Tuning a nanobody against a DUF3168 domain-containing protein

An aspartate on a short loop, right beside a largely hydrophobic stretch of beta sheet, is the landmark of this site on a DUF3168 domain-containing protein. All structures and binding outcomes here are computed predictions, and none comes from an assay.

Target: MKSLEVGKEIYSLLNGDARLTTLVENKIYPIIVEKETTYPFIVYKRSNIIPDYTKDFHLKDNVIIDIICVSNDYAQGIEIAEIVRDILEDKRTKDIQSIKLESADEDFIDDAYVQTLSFNLTINK

Starting nanobody: QLQLVESGGGLVQAGGSMRLSCAASRNLYFYNMGWHRQAPGKQRELVAKIEFGVPDYADSVKGRFTISRDNTKNTVYLQMNSLKVEDTAVYYCAAYTFLFYRDYWGQGTQVTVSS

This is the structural model for those sequences.
Amino acid sequence: MKSLEVGKEIYSLLNGDARLTTLVENKIYPIIVEKETTYPFIVYKRSNIIPDYTKDFHLKDNVIIDIICVSNDYAQGIEIAEIVRDILEDKRTKDIQSIKLESADEDFIDDAYVQTLSFNLTINK
Amino acid sequence: QLQLVESGGGLVQAGGSMRLSCAASRNLYFYNMGWHRQAPGKQRELVAKIEFGVPDYADSVKGRFTISRDNTKNTVYLQMNSLKVEDTAVYYCAAYTFLFYRDYWGQGTQVTVSS
């Protein structure tokens, strides 16, 4: 059941870092932002990567989590993303064996700068 | 701003098939996608949507219509088979961002099914 709780663990890691919460406060949302939120904020979501069925027999799950850092200021967006990477990359917890950065993309959507970090989490079953 | 442009509409005989396309002006990573339609004198209704990779259909089109998306082409499709006169409507492509509280709409494409 640990793979269903991975979002909770990610939230706890992010919300527990004072550098990050100084910038985004408590604006760290699963999947969909809250109505009327303000910049900057973070959205996290599990990407649905279908596991290779031939690999169903090893004791680990691999989960891809996207951390989407949104700001109206480019430099602040980078700062937030770098802090997120520092919190998560190579992190180990009781439930998470490893976290590896798979990709980092940047974009400008509507009126905001968006930094998307995709992490591969190895979860013990 | 995200721009959506529908194409592929036109006149088709009942029992026929048609594929609608919706071209987006940018990648659709941050968007869930759908098709709506509005028949003359009726309210706009959801036809099909694909949310986080999962398609869903209105009962009136289930088994006849298929939504798909090609993220490499920034395009969403609606394959319409076994068309009925009741499917006559303007079809709109819609995008629903999960990062902002905004929906984006195309201008629509007319589908006319003749008996």

That aspartate is target Asp110. Numbering runs sequentially along each chain, not by an antibody scheme. Each step makes swaps in the incumbent, meaning the best binder so far.

1. In predicted binding, F30L+Y104N is a long way backward from the starting design. In the binder, CDR1 Phe30 lies against target Ile68, Ile109 and Val114, while CDR3 Tyr104 hydrogen-bonds to target Asp110. With both rings gone, the binder cannot be placed reliably, so the blame can't be divided.

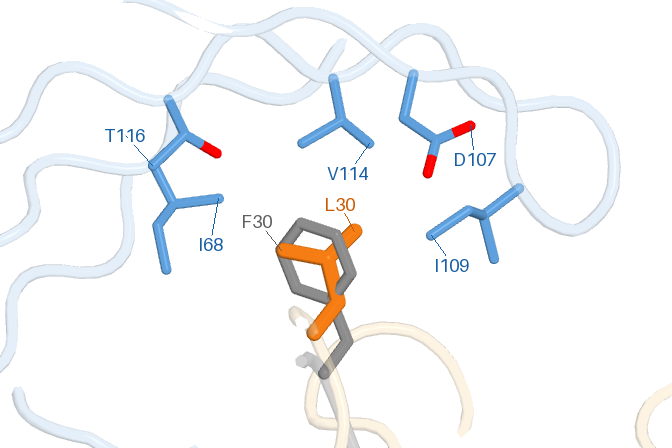
F30L near target Ile68, Ile109 and Val114, with the old side chain gray, the new one orange and target residues blue. Each close-up shows one of several predicted models, with close polar atoms joined by dashes; the discussion ignores those that don't recur across predictions.

2. Given R26L+Y29N+L99F, modelled binding drops sharply. Binder Arg26 forms a salt bridge with target Asp107, Tyr29 hydrogen-bonds to target Asp66, and Leu99 rests on target Val43 and Ile68. Lost polar bonds or crowding at 99 could be responsible, but there is no trustworthy complex to inspect.

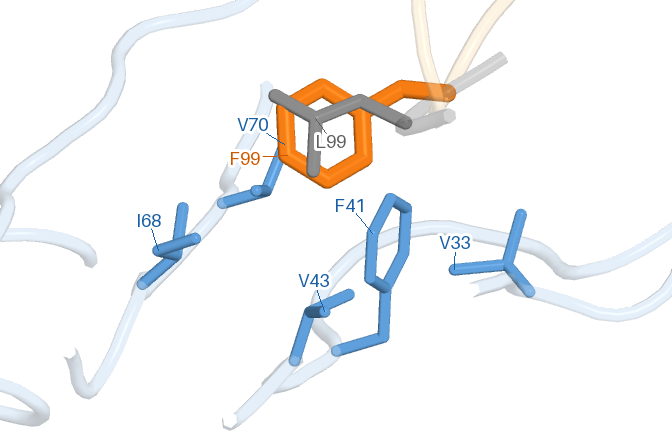
L99F beside target Phe41, Val43, Ile68 and Val70.

3. Where F30Y+L99I is made, predicted affinity climbs, and both swaps carry forward. Binder Tyr30 keeps the ring's hydrophobic partners and adds a hydrogen bond to target Thr116. In CDR3, Ile99 stays on target Ile68 and trades Val43 for Val114. The new hydroxyl is a plausible source of the gain, though neither swap is isolated.

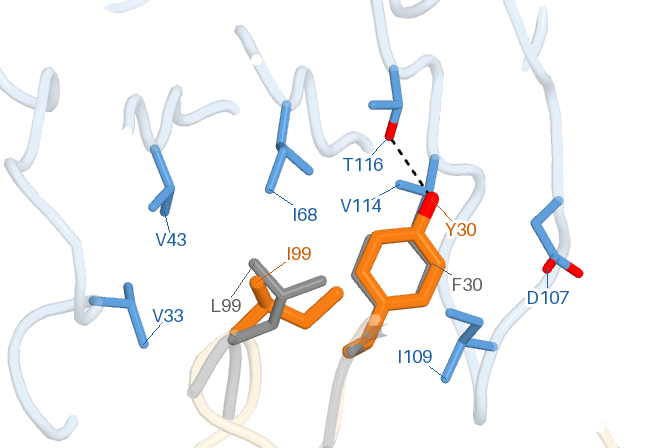
F30Y+L99I with target Val43, Ile68, Val114 and Thr116.

4. For F100L, the computed call is strongly favorable, making this the incumbent. Binder Leu100 retains target Tyr39, Ile109 and Ala112 but gives up Val70. Elsewhere, binder Tyr30 settles against target Asp107, and Tyr104 against target Asp110. The smaller side chain may let the neighboring loops seat better.

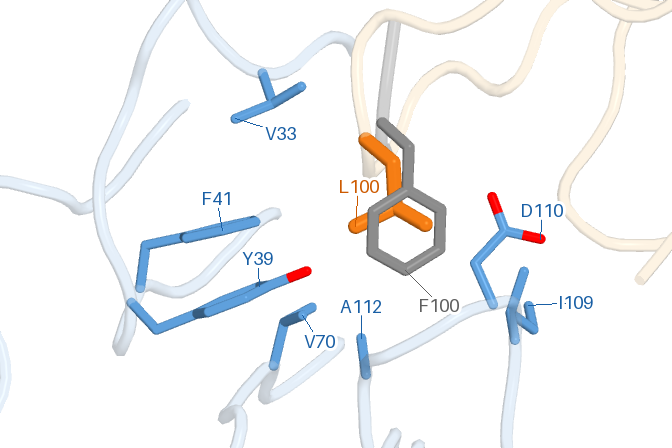
F100L among target Tyr39, Val70, Ile109 and Ala112.

5. Owing to Y29T+F98S, the modelled complex weakens greatly and has no dependable geometry. The incumbent's Phe98 leans on target Ile32 and Lys45 and shares a backbone hydrogen bond with Val33. Serine offers little surface for such packing, and threonine is probably too short to replace Tyr29's bond to target Asp66.

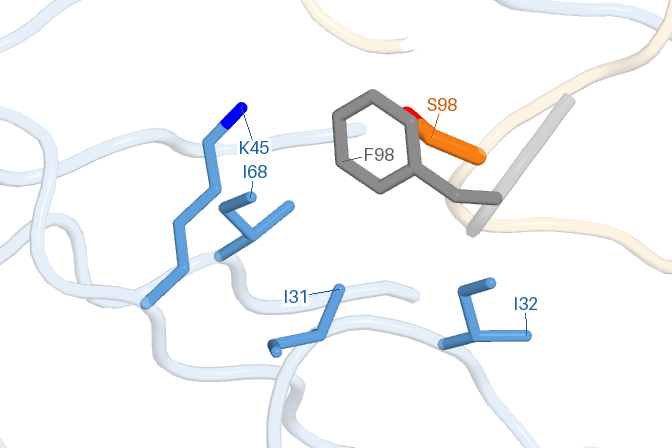
F98S near target Ile31, Ile32, Lys45 and Ile68.

6. The F52W+R102I variant is expected to bind far less avidly than the incumbent. In CDR2, Trp52 keeps target Ile31 and Lys45 but loses Ile32. Binder Arg102's salt bridges to target Asp110 and Asp111 give way to simple packing on Asp110, and binder Tyr104 lets go too. Isoleucine looks poorly suited to this acidic loop, though tryptophan may share the blame.

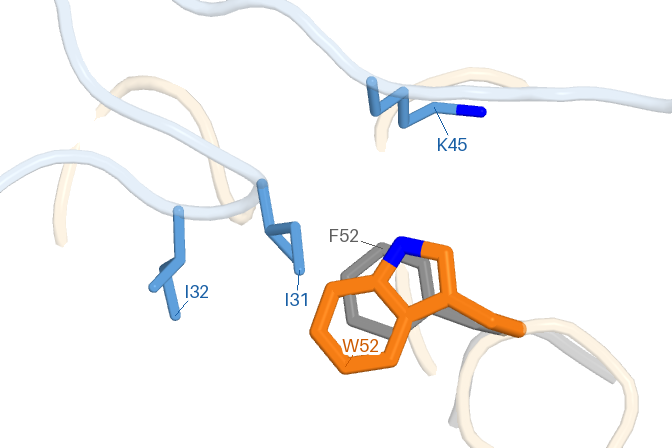
F52W beside target Ile31, Ile32 and Lys45.

7. In terms of predicted binding, F98W is a setback. The binder's larger ring keeps target Lys45 and reaches Ile31, Val43 and Ile68, but loses Ile32 and the backbone bond to Val33. The indole seems to fit here only by pulling the CDR3 backbone off its partner.

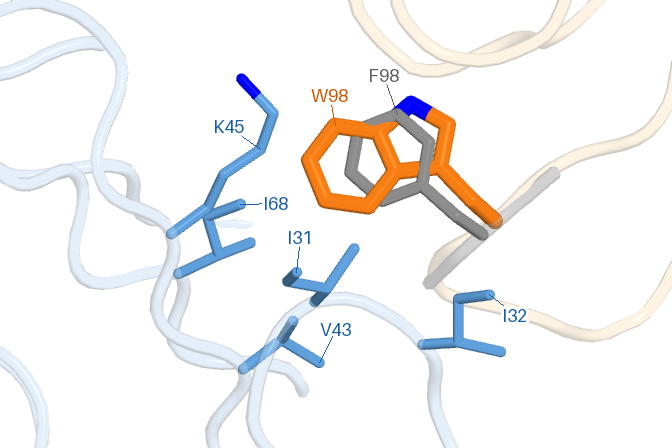
F98W with target Ile31, Ile32, Val43, Lys45 and Ile68.

8. Computed binding falls steeply with N27Y+F98L+R102K. Binder Asn27 only grazes target Asp107, whereas Phe98 and Arg102 are well engaged. Leucine lacks the flat ring, and lysine keeps the charge without arginine's forked head for spanning neighboring aspartates. No reliable complex emerges, so these explanations remain guesses.

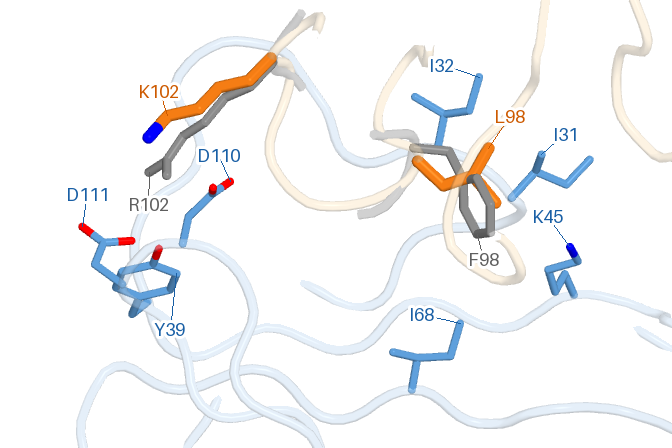
F98L+R102K with target Ile32, Lys45, Asp110 and Asp111.

9. With R26I, predicted affinity slips badly. Binder Arg26 pairs with target Asp107 and lies along Ile109, while isoleucine holds no lasting contact. This single swap suggests that the position needs reach and positive charge, which hydrophobic bulk can't replace.

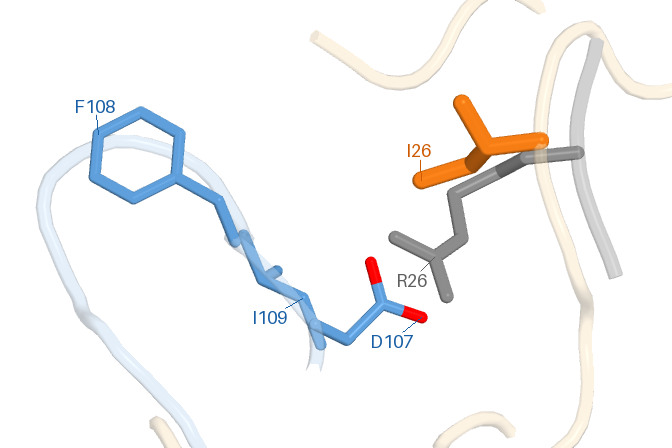
R26I near target Asp107, Phe108 and Ile109.

10. The computed verdict on F98Y is neutral, so Phe98 stays. Binder Tyr98 preserves the packing on target Ile32 and Lys45 and the backbone bond to Val33. The hydroxyl is apparently tolerated without finding anything useful to do.

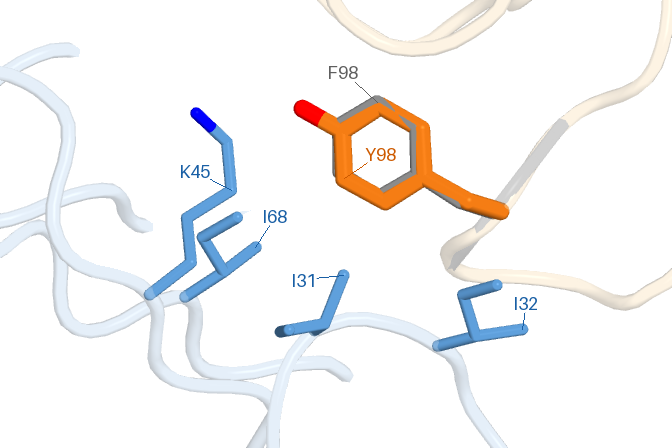
F98Y beside target Ile32 and Lys45.

11. Y101F+Y104D weakens the predicted complex. Either ring at binder position 101 rests on target Lys35, but Asp104 loses tyrosine's hydrogen bond and packing with target Asp110. Binder Leu100 and Arg102 pick up packing there without rescuing the result. A short, acidic side chain near an acidic loop is the likelier culprit.

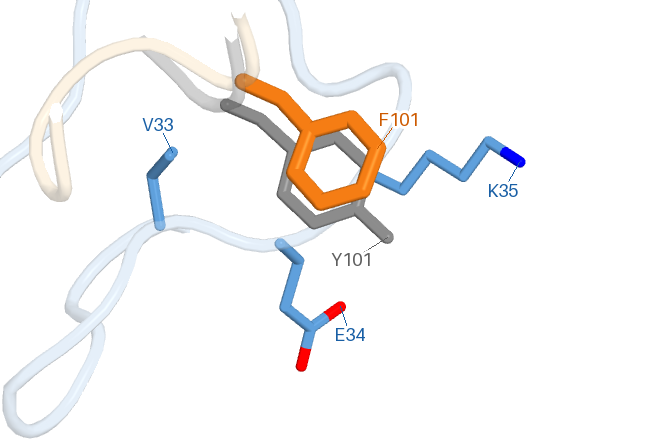
Y101F with target Val33, Glu34 and Lys35.

12. The R26N+F52V variant is predicted to bind much less avidly. Binder Asn26 merely brushes target Asp107, with the salt bridge gone. Val52 falls away from target Ile31, Ile32 and Lys45, which phenylalanine covers. Both replacements seem too short for their jobs.

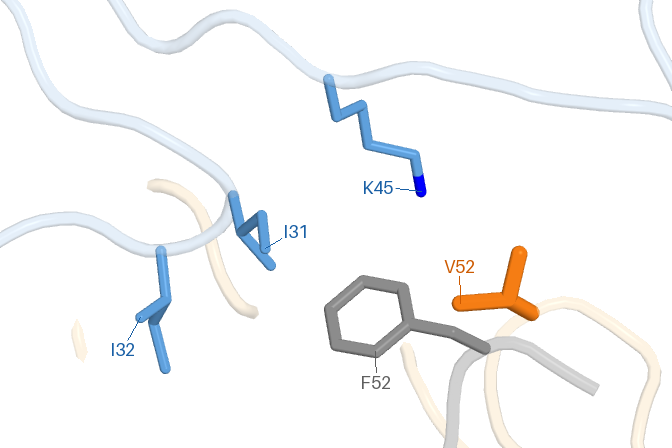
F52V near target Ile31, Ile32 and Lys45.

13. For modelled binding, Y96F+F98W+D103F is an improvement, and all three swaps join the incumbent. Binder Phe96 meets target Ile32, where tyrosine has no stable contact. Trp98 adds target Val43 and Ile68, this time keeping Ile32 and the Val33 backbone bond along with Lys45. Binder Leu100 gains target Asp110 and Tyr101 gains target Ile32, while Ile99 loses target Val43. Since F98W alone hurts in step 7, its companions probably help the indole fit. Position 103 makes no lasting target contact either way.

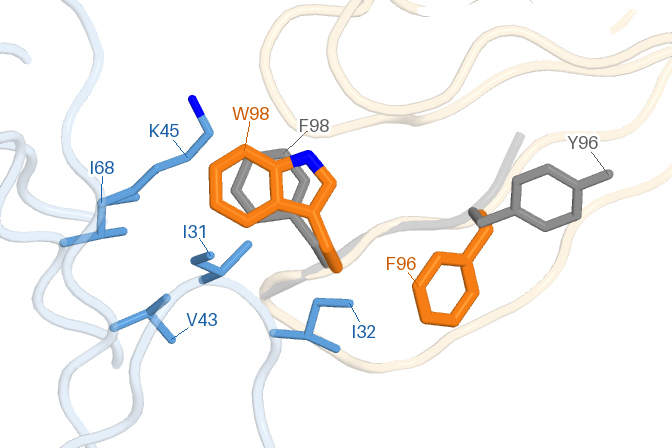
Y96F+F98W among target Ile32, Val43, Lys45 and Ile68.

14. Given I99L+Y101G, predicted binding drops. Binder Leu99 adds target Val43 and Val70, but glycine gives up Tyr101's hold on target Ile32, Val33 and Lys35, leaving a faint touch on Val33. In CDR1, Arg26 loses target Ile109, and Tyr30 loses target Ile68 and Val114 while gaining a hydrogen bond to Asp107. A looser CDR3 may be shifting the whole binder.

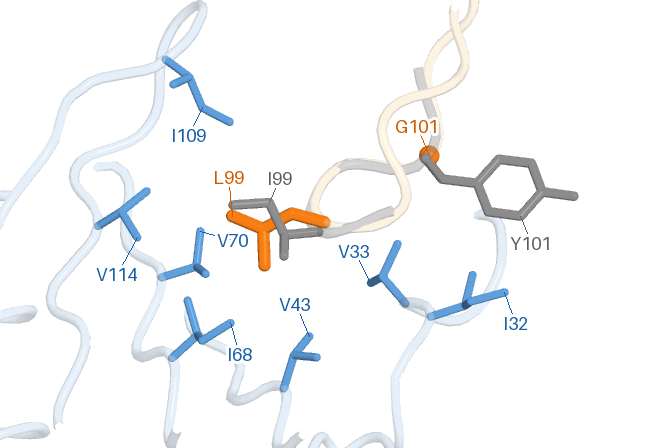
I99L+Y101G with target Ile32, Val33, Val43 and Ile68.

15. Where the reversion F96Y is made, computed affinity falls a long way. Binder position 96 loses target Ile32, as does Trp98. Leu100 comes off target Asp110 and Arg26 off target Ile109, although Ile99 regains target Val43. This isolates Phe96 as important in this background, perhaps because a hydroxyl is hard to accommodate in the nonpolar cluster around target Ile32.

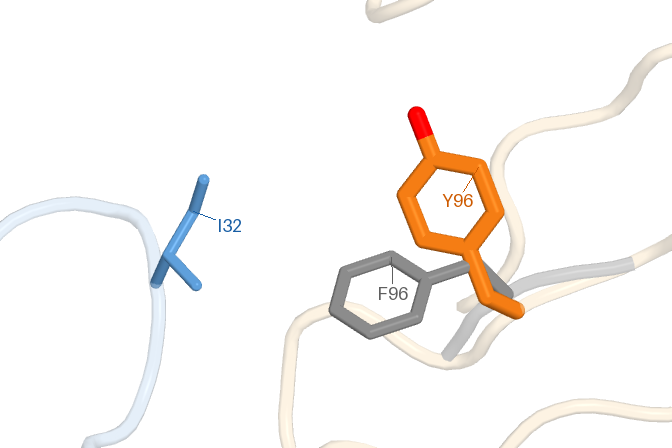
F96Y beside target Ile32.

16. For Y30V+W98I+Y101P, the prediction is strongly unfavorable, with no credible bound arrangement. The binder gives up rings that cover target Ile32, Ile68 and their neighbors, plus the hydrogen bond to Thr116. Proline may also distort CDR3, but the effects can't be separated.

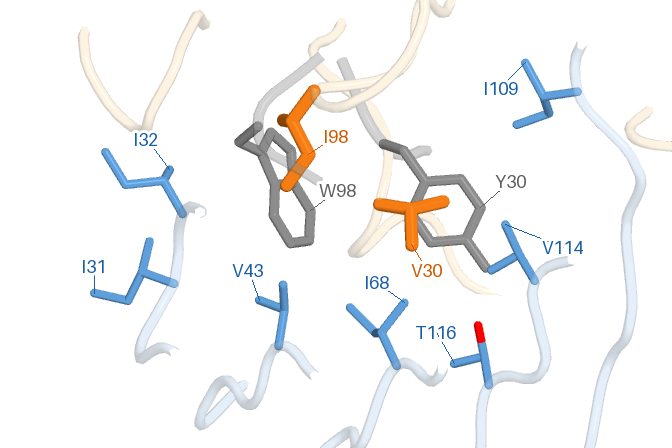
Y30V+W98I with target Ile32, Ile68, Val114 and Thr116.

17. Owing to Y31H+R102I, the modelled complex weakens. Binder Tyr31 only skims target Ile109, and histidine makes no steady contact. Ile102 touches target Asp110 but forfeits arginine's salt bridges to Asp110 and Asp111 and its hydrogen bond to Tyr39. Binder Tyr30 and Leu100 also shed some packing. As in step 6, the missing charge is a reasonable suspect.

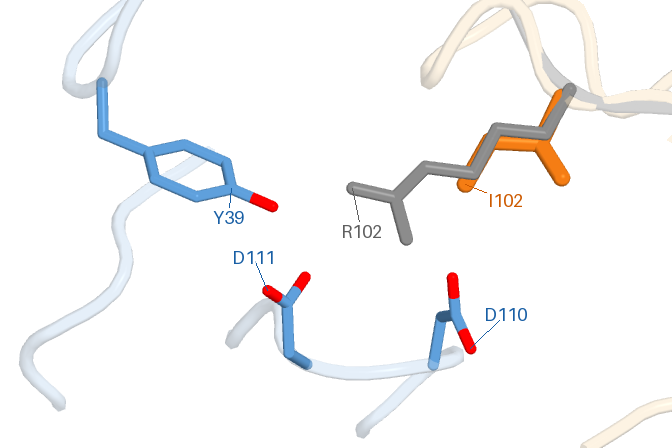
R102I near target Tyr39, Asp110 and Asp111.

The best design overall comes from step 13. It carries F30Y+Y96F+F98W+L99I+F100L+D103F and is predicted to bind far better than the start.

Final nanobody: QLQLVESGGGLVQAGGSMRLSCAASRNLYYYNMGWHRQAPGKQRELVAKIEFGVPDYADSVKGRFTISRDNTKNTVYLQMNSLKVEDTAVYYCAAFTWILYRFYWGQGTQVTVSS

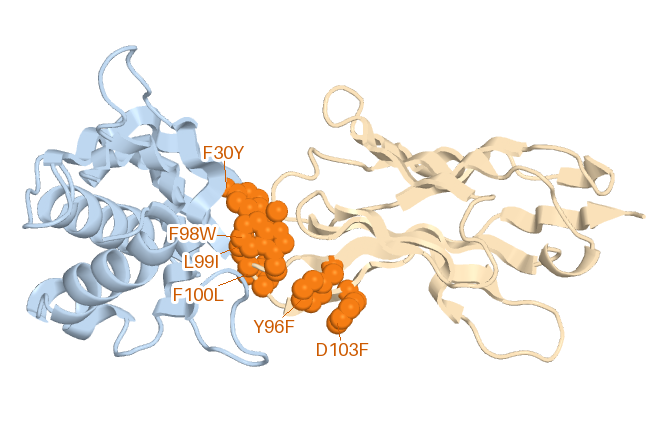
The final complex, with the target pale blue, the binder pale orange and side chains that differ from the start as orange spheres.

The predictions favor a binder with a hydrophobic center flanked by arginines. Binder Arg26 pairs with target Asp107, and Arg102 with target Asp110 and Asp111, though only Arg26 is tested alone. Tyrosines at binder positions 29, 30 and 104 supply hydrogen bonds to target Asp66, Thr116 and Asp110 respectively, with Tyr30 also covering the sheet.

Around target Ile32, the favored binder residues are aromatic: Phe52, Phe96, Tyr101 and a ring at 98 that preserves the backbone bond to target Val33. Tryptophan earns that place only alongside Phe96 and Phe103, and the latter's role is unresolved. Medium aliphatic side chains suit 99 and 100, with leucine clearly preferred to phenylalanine at 100.

The models argue against shortening or neutralizing the arginines, stripping the rings around target Ile32, restoring the hydroxyl at 96, or placing an acid near the aspartate loop. Be wary, too, of extra bulk that gains packing at the cost of a backbone hydrogen bond.